# Reshaping a minibinder's interface with a thioesterase

A phenylalanine projects from the helix near the N-terminus of the target, a thioesterase, presenting a flat aromatic ring beside an arginine. Our starting design, a 93-residue minibinder, lays its first and third helices along this stretch.

Target sequence: MIRTLQLAAATFRPRRAVPGQDLLSPSVTRMRVHLSDLDLYRHVNNGIYLQCMDVARSNFLADLGAFDALNERGWYPVVAAQTIKYRRSLTFRQRFEITTTLLGWDERVVYLEQAFSRRGRDGAPEHVARGIVAGRFLGRDGTRVASPDVVELIVGAPLPSPTLPDDVATWARAVDVAAR

Starting binder: SHELERMAALIQMLDVAIKFFSQELAAAKASGGEVSEESKKENARLIKQLKKYAKQLKKLFPKISSEADKAEFRKISDKAMDVFFELLRRATN

Predicted structure:
């Protein structure tokens, strides 16, 4: 519940853009586990990670200052596919971060990595979970917006995609979201 | 029409938020847990303020017919969002 409220708030009033943030720069969302995130076993419910990822992707676009231009065109993001691998559990009141990085795109989708981390013993960072998201953009009428057009809108010029990591490219083909 | 749809969505979100934070406050009062009495009082004040703004927006929304009406709605909704963000900040910090 709290993450649904956070996403709604971020939609109506995005956080302030980061001066100098570029498209390929990481975006960091800092959170703390809330009681409403927990299942009966006092661990964060697996589905809540996906809701936290939604908030972090909204912040990624906000950091780029992208919402005004996207809203003017009536373009909005949706998830076409996503995957998450869980390594460590989060528990009540633990602080954690989600680092969102745009890995690349094809004609149909953009690919984001979303990495969860927390401070471990002795203050060292500790990996919690890793998600990969294939997102796409739609216009008001529900038609697809080509990924390069969104990139050009945000960057102000055409930009070729970085080469995707092999594991992401393999996953994208396996779930049938990659452009042909 | 898109602006009116967003206004309706905002009112619905505020109702969900009010219910959520009211339930959290009731649970905190019942448990006698780690939440201070001062924090409980401040949360109660913010929830009451949010209820006031939501009520004003609900009264205004069906009567919107001009740009002045829309500007009044935006003014009240901005205040509501300030309170909502403070409740969120307090719940997540």
């Amino acid at each position: 519940m709290i993450r649904t409220l956070q996403l709604a708030a971020a939609t109506f009033r995005p956080r302030r853009a980061v001066p100098g943030q570029d498209l390929l720069s990481p975006s960091v969302t800092r959170m703390r586990v809330h009681l409403s995130d927990l299942d009966l076993y006092r661990h964060v419910n697996n589905g809540i990670y996906l809701q936290c990822m939604d908030v972090a992707r909204s912040n990624f676009l906000a950091d780029l200052g992208a919402f005004d231009a996207l809203n003017e065109r009536g373009w909005y993001p949706v998830v076409a596919a996503q995957t998450i691998k869980y390594r460590r559990s989060l528990t009540f009141r633990q602080r954690f971060e989600i680092t969102t990085t745009l890995l690349g795109w094809d004609e149909r989708v953009v690919y984001l990595e979303q990495a969860f981390s927390r401070r471990g013993r002795d203050g060292a960072p500790e990996h919690v979970a890793r998600g990969i998201v294939a997102g796409r953009f739609l216009g008001r009428d529900g038609t697809r917006v080509a990924s390069p057009d969104v990139v050009e809108l945000i960057v102000g010029a055409p930009l070729p995609s970085p080469t995707l990591p092999d594991d992401v490219a393999t996953w994208a083909r396996a779930v049938d979201v990659a452009a042909r | 029409s898109h602006e009116l749809e967003r206004m309706a969505a905002l009112i619905q979100m505020l109702d969900v938020a009010i219910k959520f934070f009211s339930q959290e406050l009731a649970a905190a009062k019942a448990s006698g847990g780690e939440v201070s009495e001062e924090s409980k009082k401040e949360n109660a004040r913010l929830i009451k303020q949010l209820k006031k703004y939501a009520k004003q927006l609900k009264k205004l929304f069906p009567k919107i017919s001009s740009e002045a009406d829309k500007a009044e709605f935006r003014k009240i909704s901005d205040k509501a969002m300030d309170v909502f963000f403070e409740l969120l900040r307090r719940a997540t910090n």

All structures here are models, and all effects on binding are estimates that no experiment has tested. Each mutant is built from, and compared with, the template: the best design so far.

## L10→F

In terms of predicted binding, L10→F is an improvement over the starting template. On binder helix 1, both leucine and phenylalanine rest against target F12, but the ring probably offers a broader, better-matched surface. The substitution is carried forward.

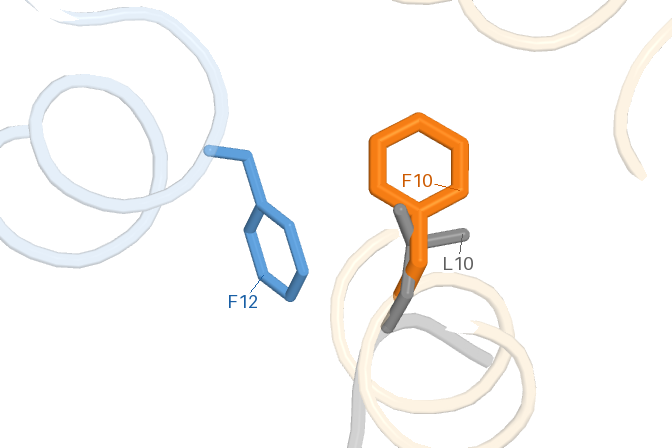
L10→F beside target F12, with the old side chain gray, the new one orange and target residues blue. Throughout, dashed lines are the polar contacts of just the one model drawn; the text goes by what most predictions agree on, which may be fewer bonds.

## F10→D

Bearing F10→D, the binder is predicted to bind far less strongly. The model finds no reliable placement for this mutant, so its contacts cannot be read. A charged carboxylate is presumably costly to bury against target F12, and the template keeps F10.

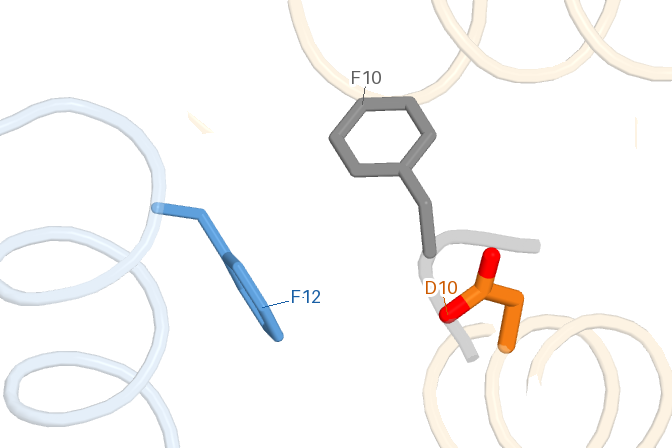
F10→D beside target F12.

## E34→Y

Predicted affinity with E34→Y shows no real departure from the template. The glutamate, in a binder loop, only grazes target F92, whereas tyrosine lies against target F92 and R93. Added contact does not necessarily help, and E34 stays.

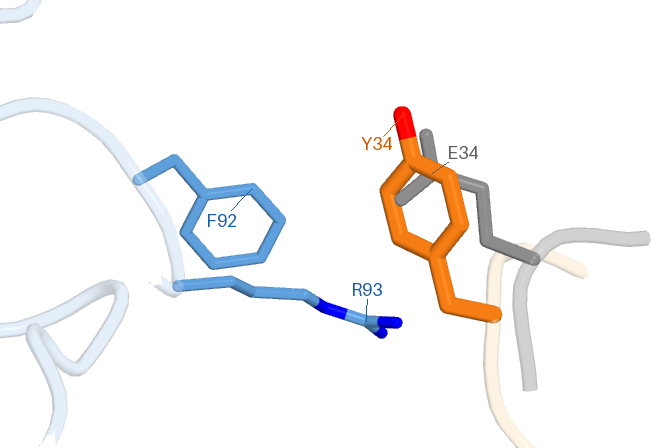
E34→Y with target F92 and R93.

## R90→D + T92→Q

Assessed for binding, the R90→D + T92→Q mutant is expected to hold about as strongly as the template. Position 90 on binder helix 3 has no lasting target contact in either form. T92 touches target I2 and shares a backbone hydrogen bond with target R32; glutamine instead hydrogen-bonds to target R3 and Q6, while binder L88 leaves target I2. The exchange may simply balance out, and neither substitution is kept.

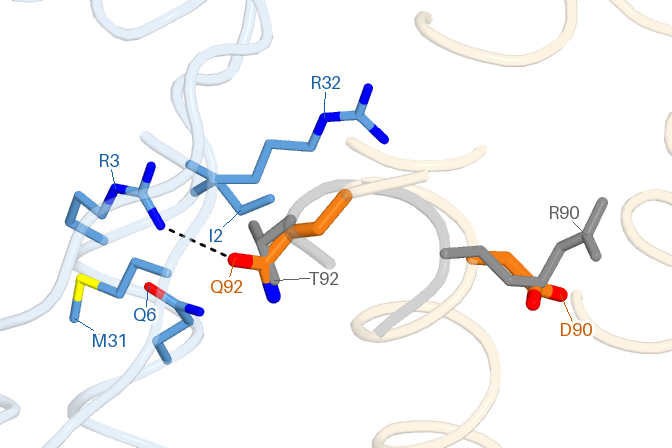
R90→D + T92→Q with target I2, R3, Q6, M31 and R32.

## F85→Y

For modeled binding, F85→Y is a step forward from the template. The ring on binder helix 3 still sits against target A9 and R13, and the residue now hydrogen-bonds to the backbone of target A9, A10 and R13. The hydroxyl appears to add polar anchoring without sacrificing packing. Y85 joins the template.

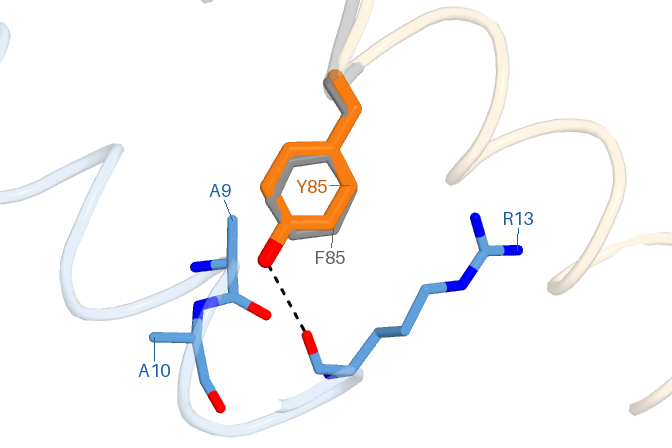
F85→Y with target A9, A10 and R13.

## A17→G + L88→A

With A17→G + L88→A, the binder is predicted to bind much less strongly. Position 17 on helix 1 skims target L5 either way, but shortening L88 on helix 3 removes its packing against target I2 and Q6. Elsewhere, binder E24 gains a hydrogen bond while binder R6, E34 and M81 lose contacts. Lost packing and glycine's tendency to loosen helices could both contribute. The pair is dropped.

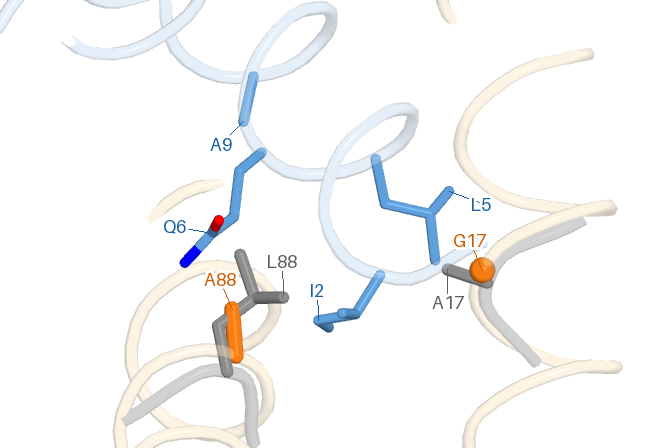
A17→G + L88→A with target I2, L5, Q6 and A9.

## F21→L

Computed affinity with F21→L declines from the template. F21, on binder helix 1, reaches target I2; leucine makes no lasting contact, and binder L88 also loses target I2 and Q6. The ring may brace this end of the interface, and it stays.

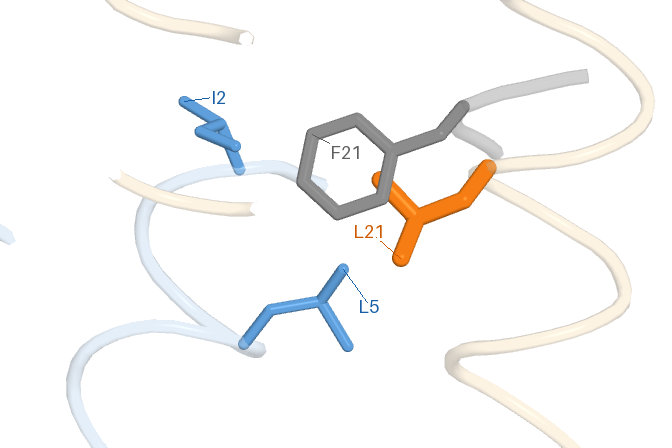
F21→L with target I2 and L5.

## H2→Y + F10→L

When binding is modeled, the H2→Y + F10→L mutant holds less strongly than the template. At the start of binder helix 1, tyrosine leans on target R140, which histidine only brushes. L10 still meets target F12, but binder R6 loses its hydrogen bond to the backbone of target T11. This mutant alone cannot apportion the loss, and the template is unchanged.

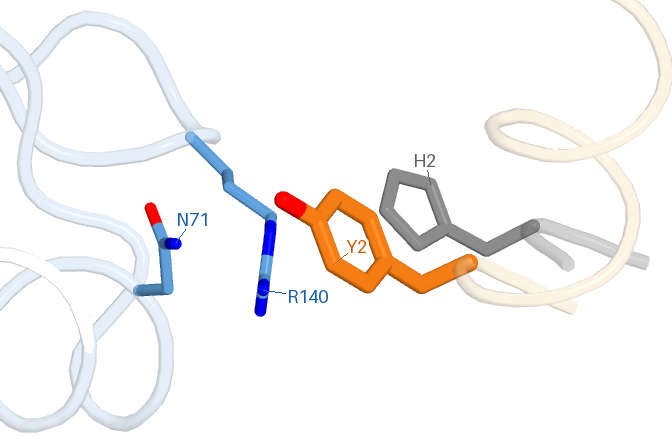
H2→Y with target N71 and R140.

## L88→F + N93→W

In terms of predicted binding, L88→F + N93→W is a large step backward. F88 retains the packing against target I2 and Q6, while W93, at the binder's C-terminus, keeps a backbone hydrogen bond to target R32 and adds contact with target R95. Binder V16 and E24 gain contacts, but binder M81 leaves target F12 and Y85 loses its bond to target A10. These mixed changes do not explain so large a drop. The pair is discarded.

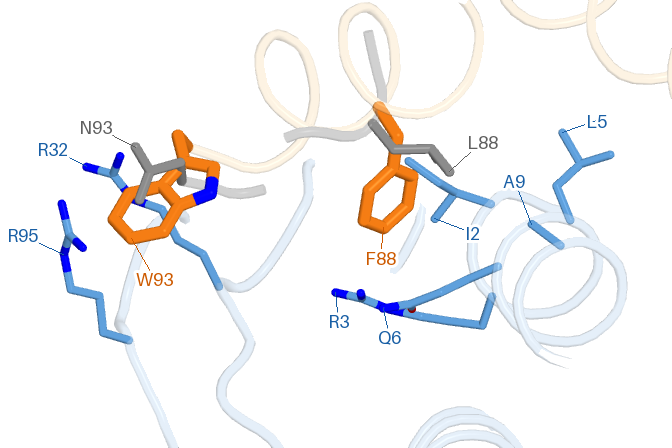
L88→F + N93→W with target I2, R3, L5, Q6, A9, R32 and R95.

## M13→F + L88→F

Carrying M13→F + L88→F, the binder is predicted to bind more strongly. On helix 1, M13 touches target A8 and F12; phenylalanine also reaches target L5 and A9. F88 again covers target I2 and Q6. Binder V16 gains target L5, although M81 leaves target F12 and Y85 loses its bonds to the backbone of target A10 and R13.

Broader nonpolar coverage plausibly outweighs those losses, but neither substitution is isolated. The result also suggests that W93, or its pairing with F88, burdens the previous mutant. F13 and F88 both enter the template.

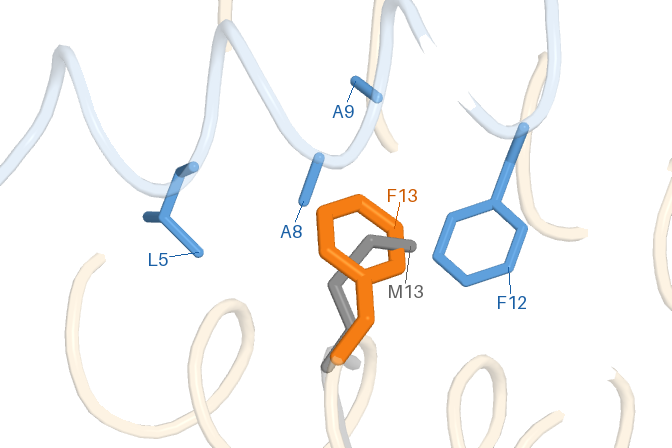
M13→F with target L5, A8, A9 and F12.

## H2→Y

Predicted affinity with H2→Y alone stays about level with the template. Here histidine already lies against target R140, and tyrosine does likewise, so either ring seems adequate. H2 remains.

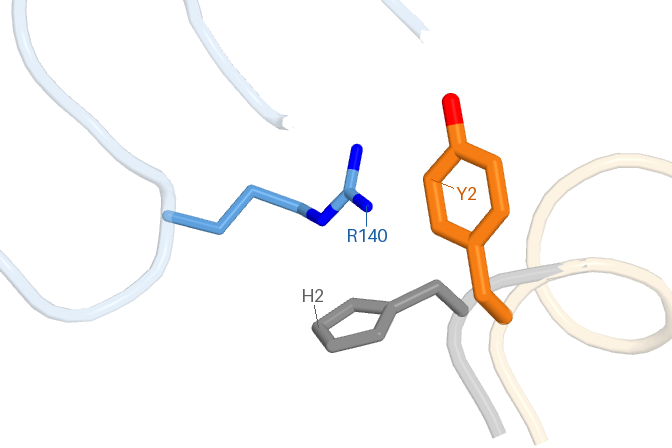
H2→Y beside target R140.

## R6→V

Assessed against the target, the R6→V mutant is expected to bind about as strongly as the template. R6, on binder helix 1, hydrogen-bonds to the backbone of target T11 and flanks target F12; valine merely brushes that ring. Those contacts apparently contribute little net benefit, perhaps because immobilizing a flexible arginine has a cost. The template keeps R6.

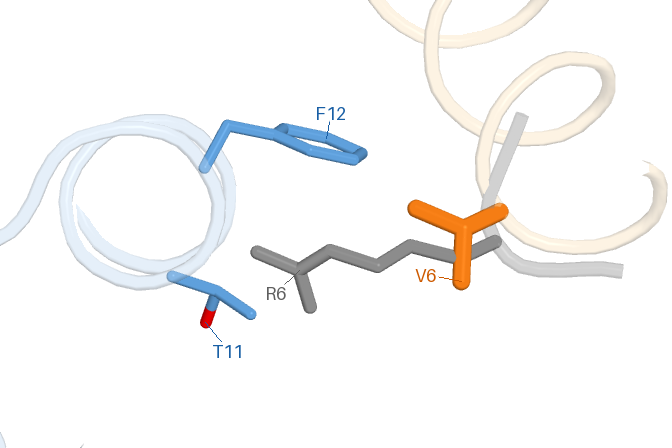
R6→V with target T11 and F12.

## R6→L + F20→Y

For computed binding, R6→L + F20→Y is a step backward. Like valine, L6 gives up the bond to target T11 and hardly reaches target F12. On binder helix 1, Y20 preserves the contacts of F20 with target M1, I2 and L5. Since valine is tolerated at position 6, a hydroxyl near this nonpolar patch is the likelier cause, though it is not tested alone. Neither substitution is kept.

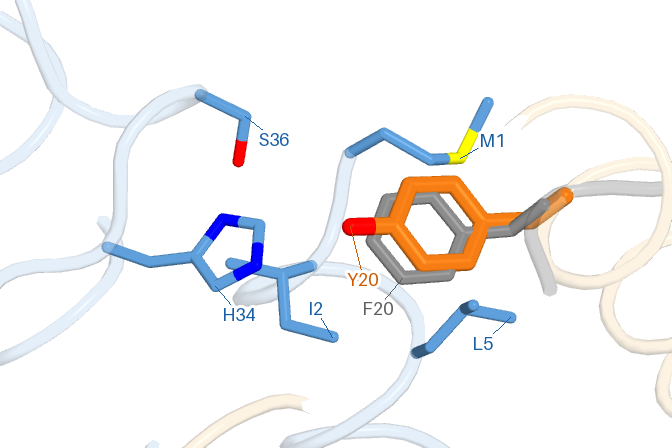
F20→Y with target M1, I2, L5, H34 and S36.

## R6→L + F20→A

Bearing R6→L + F20→A, the binder is predicted to bind far less strongly. L6 behaves as before, while A20 only grazes target M1 and L5. Target R13 also changes partners, losing its hydrogen bond with binder D78, salt bridge with D82 and packing with Y85, and meeting binder S77 and the like-charged R74. This mutant differs from the previous one only at position 20, suggesting that a large ring there helps seat the whole binder. The template stands.

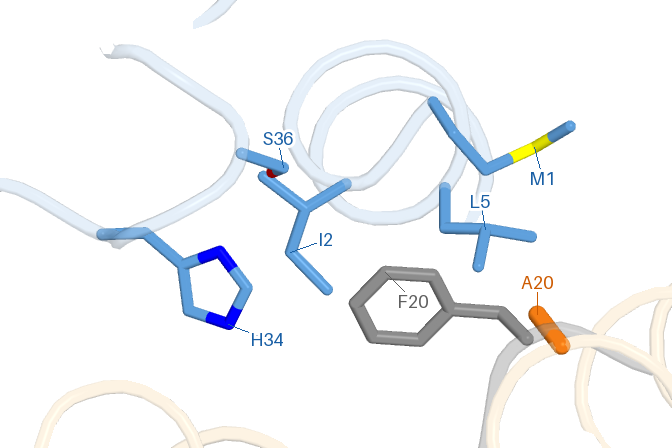
F20→A with target M1, I2, L5, H34 and S36.

## F10→L

Modeled affinity with F10→L falls below the template's. Leucine still contacts target F12, binder A9 joins it, and Y85 regains its bond to the backbone of target R13, yet these apparently cannot replace ring-to-ring packing. The same substitution probably explains the earlier H2→Y + F10→L result. F10 stays.

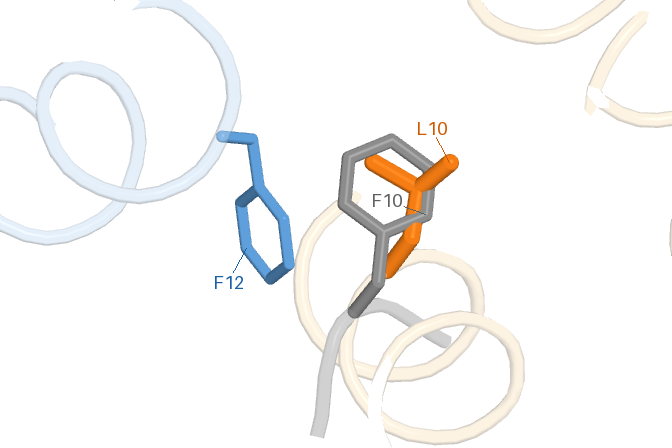
F10→L beside target F12.

## R6→K

When binding is computed, the R6→K mutant holds about as strongly as the template. Lysine keeps the positive charge but loses the bond to target T11 and only skims target F12 and N71. Again the arginine's contacts look dispensable, and the template is unchanged.

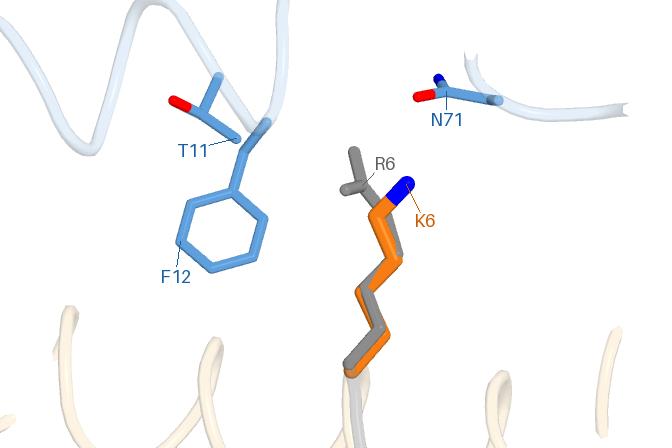
R6→K with target T11, F12 and N71.

## F10→I

In terms of predicted binding, F10→I is a large step backward. Isoleucine still touches target F12, as binder A9 now does. Binder R6 shifts its hydrogen bond from the backbone of target T11 to that of F12, and binder H2 bonds to target R140. The contacts alone do not explain the size of the loss; isoleucine lacks a ring, and its β-branching may suit the helix less well than leucine's shape. F10 is retained.

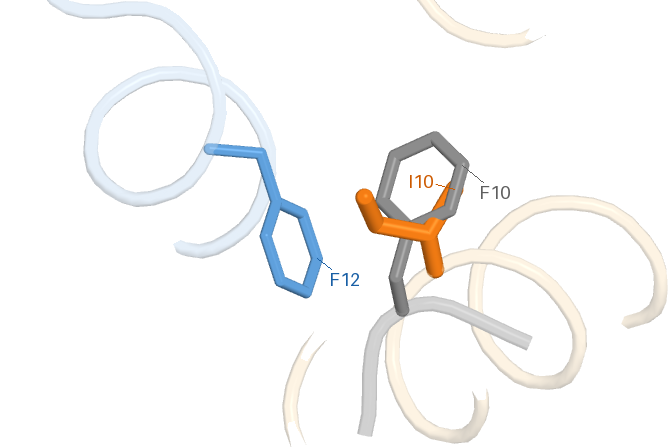
F10→I beside target F12.

## The design with L10→F + M13→F + F85→Y + L88→F

The best design carries these four substitutions. It is predicted to bind far more strongly than the starting binder, and its interface is modeled with confidence.

Final binder: SHELERMAAFIQFLDVAIKFFSQELAAAKASGGEVSEESKKENARLIKQLKKYAKQLKKLFPKISSEADKAEFRKISDKAMDVFYELFRRATN

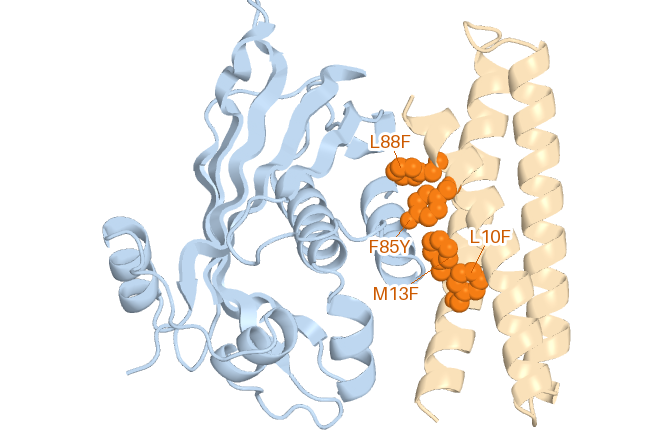
The final complex, with the target pale blue, the binder pale orange and side chains that differ from the start as orange spheres.

## What this target wants

The predictions favor aromatic side chains along the target's N-terminal helix. Binder position 10 prefers phenylalanine against target F12, and position 85 prefers tyrosine, which can both pack and hydrogen-bond to the target backbone. Phenylalanines at binder positions 13 and 88 are favored as a pair. Binder F20 and F21 are worth preserving near the target's nonpolar first residues, and D78 and D82 supply polar partners for target R13, though neither is varied.

Binder positions 2, 6, 34, 90 and 92 accept some changes without predicted benefit. The models disfavor aspartate or isoleucine at position 10, and to a lesser degree leucine at 10 or 21. On evidence from paired substitutions only, they also argue against tyrosine or alanine at 20, glycine at 17 with alanine at 88, and tryptophan at 93 alongside F88.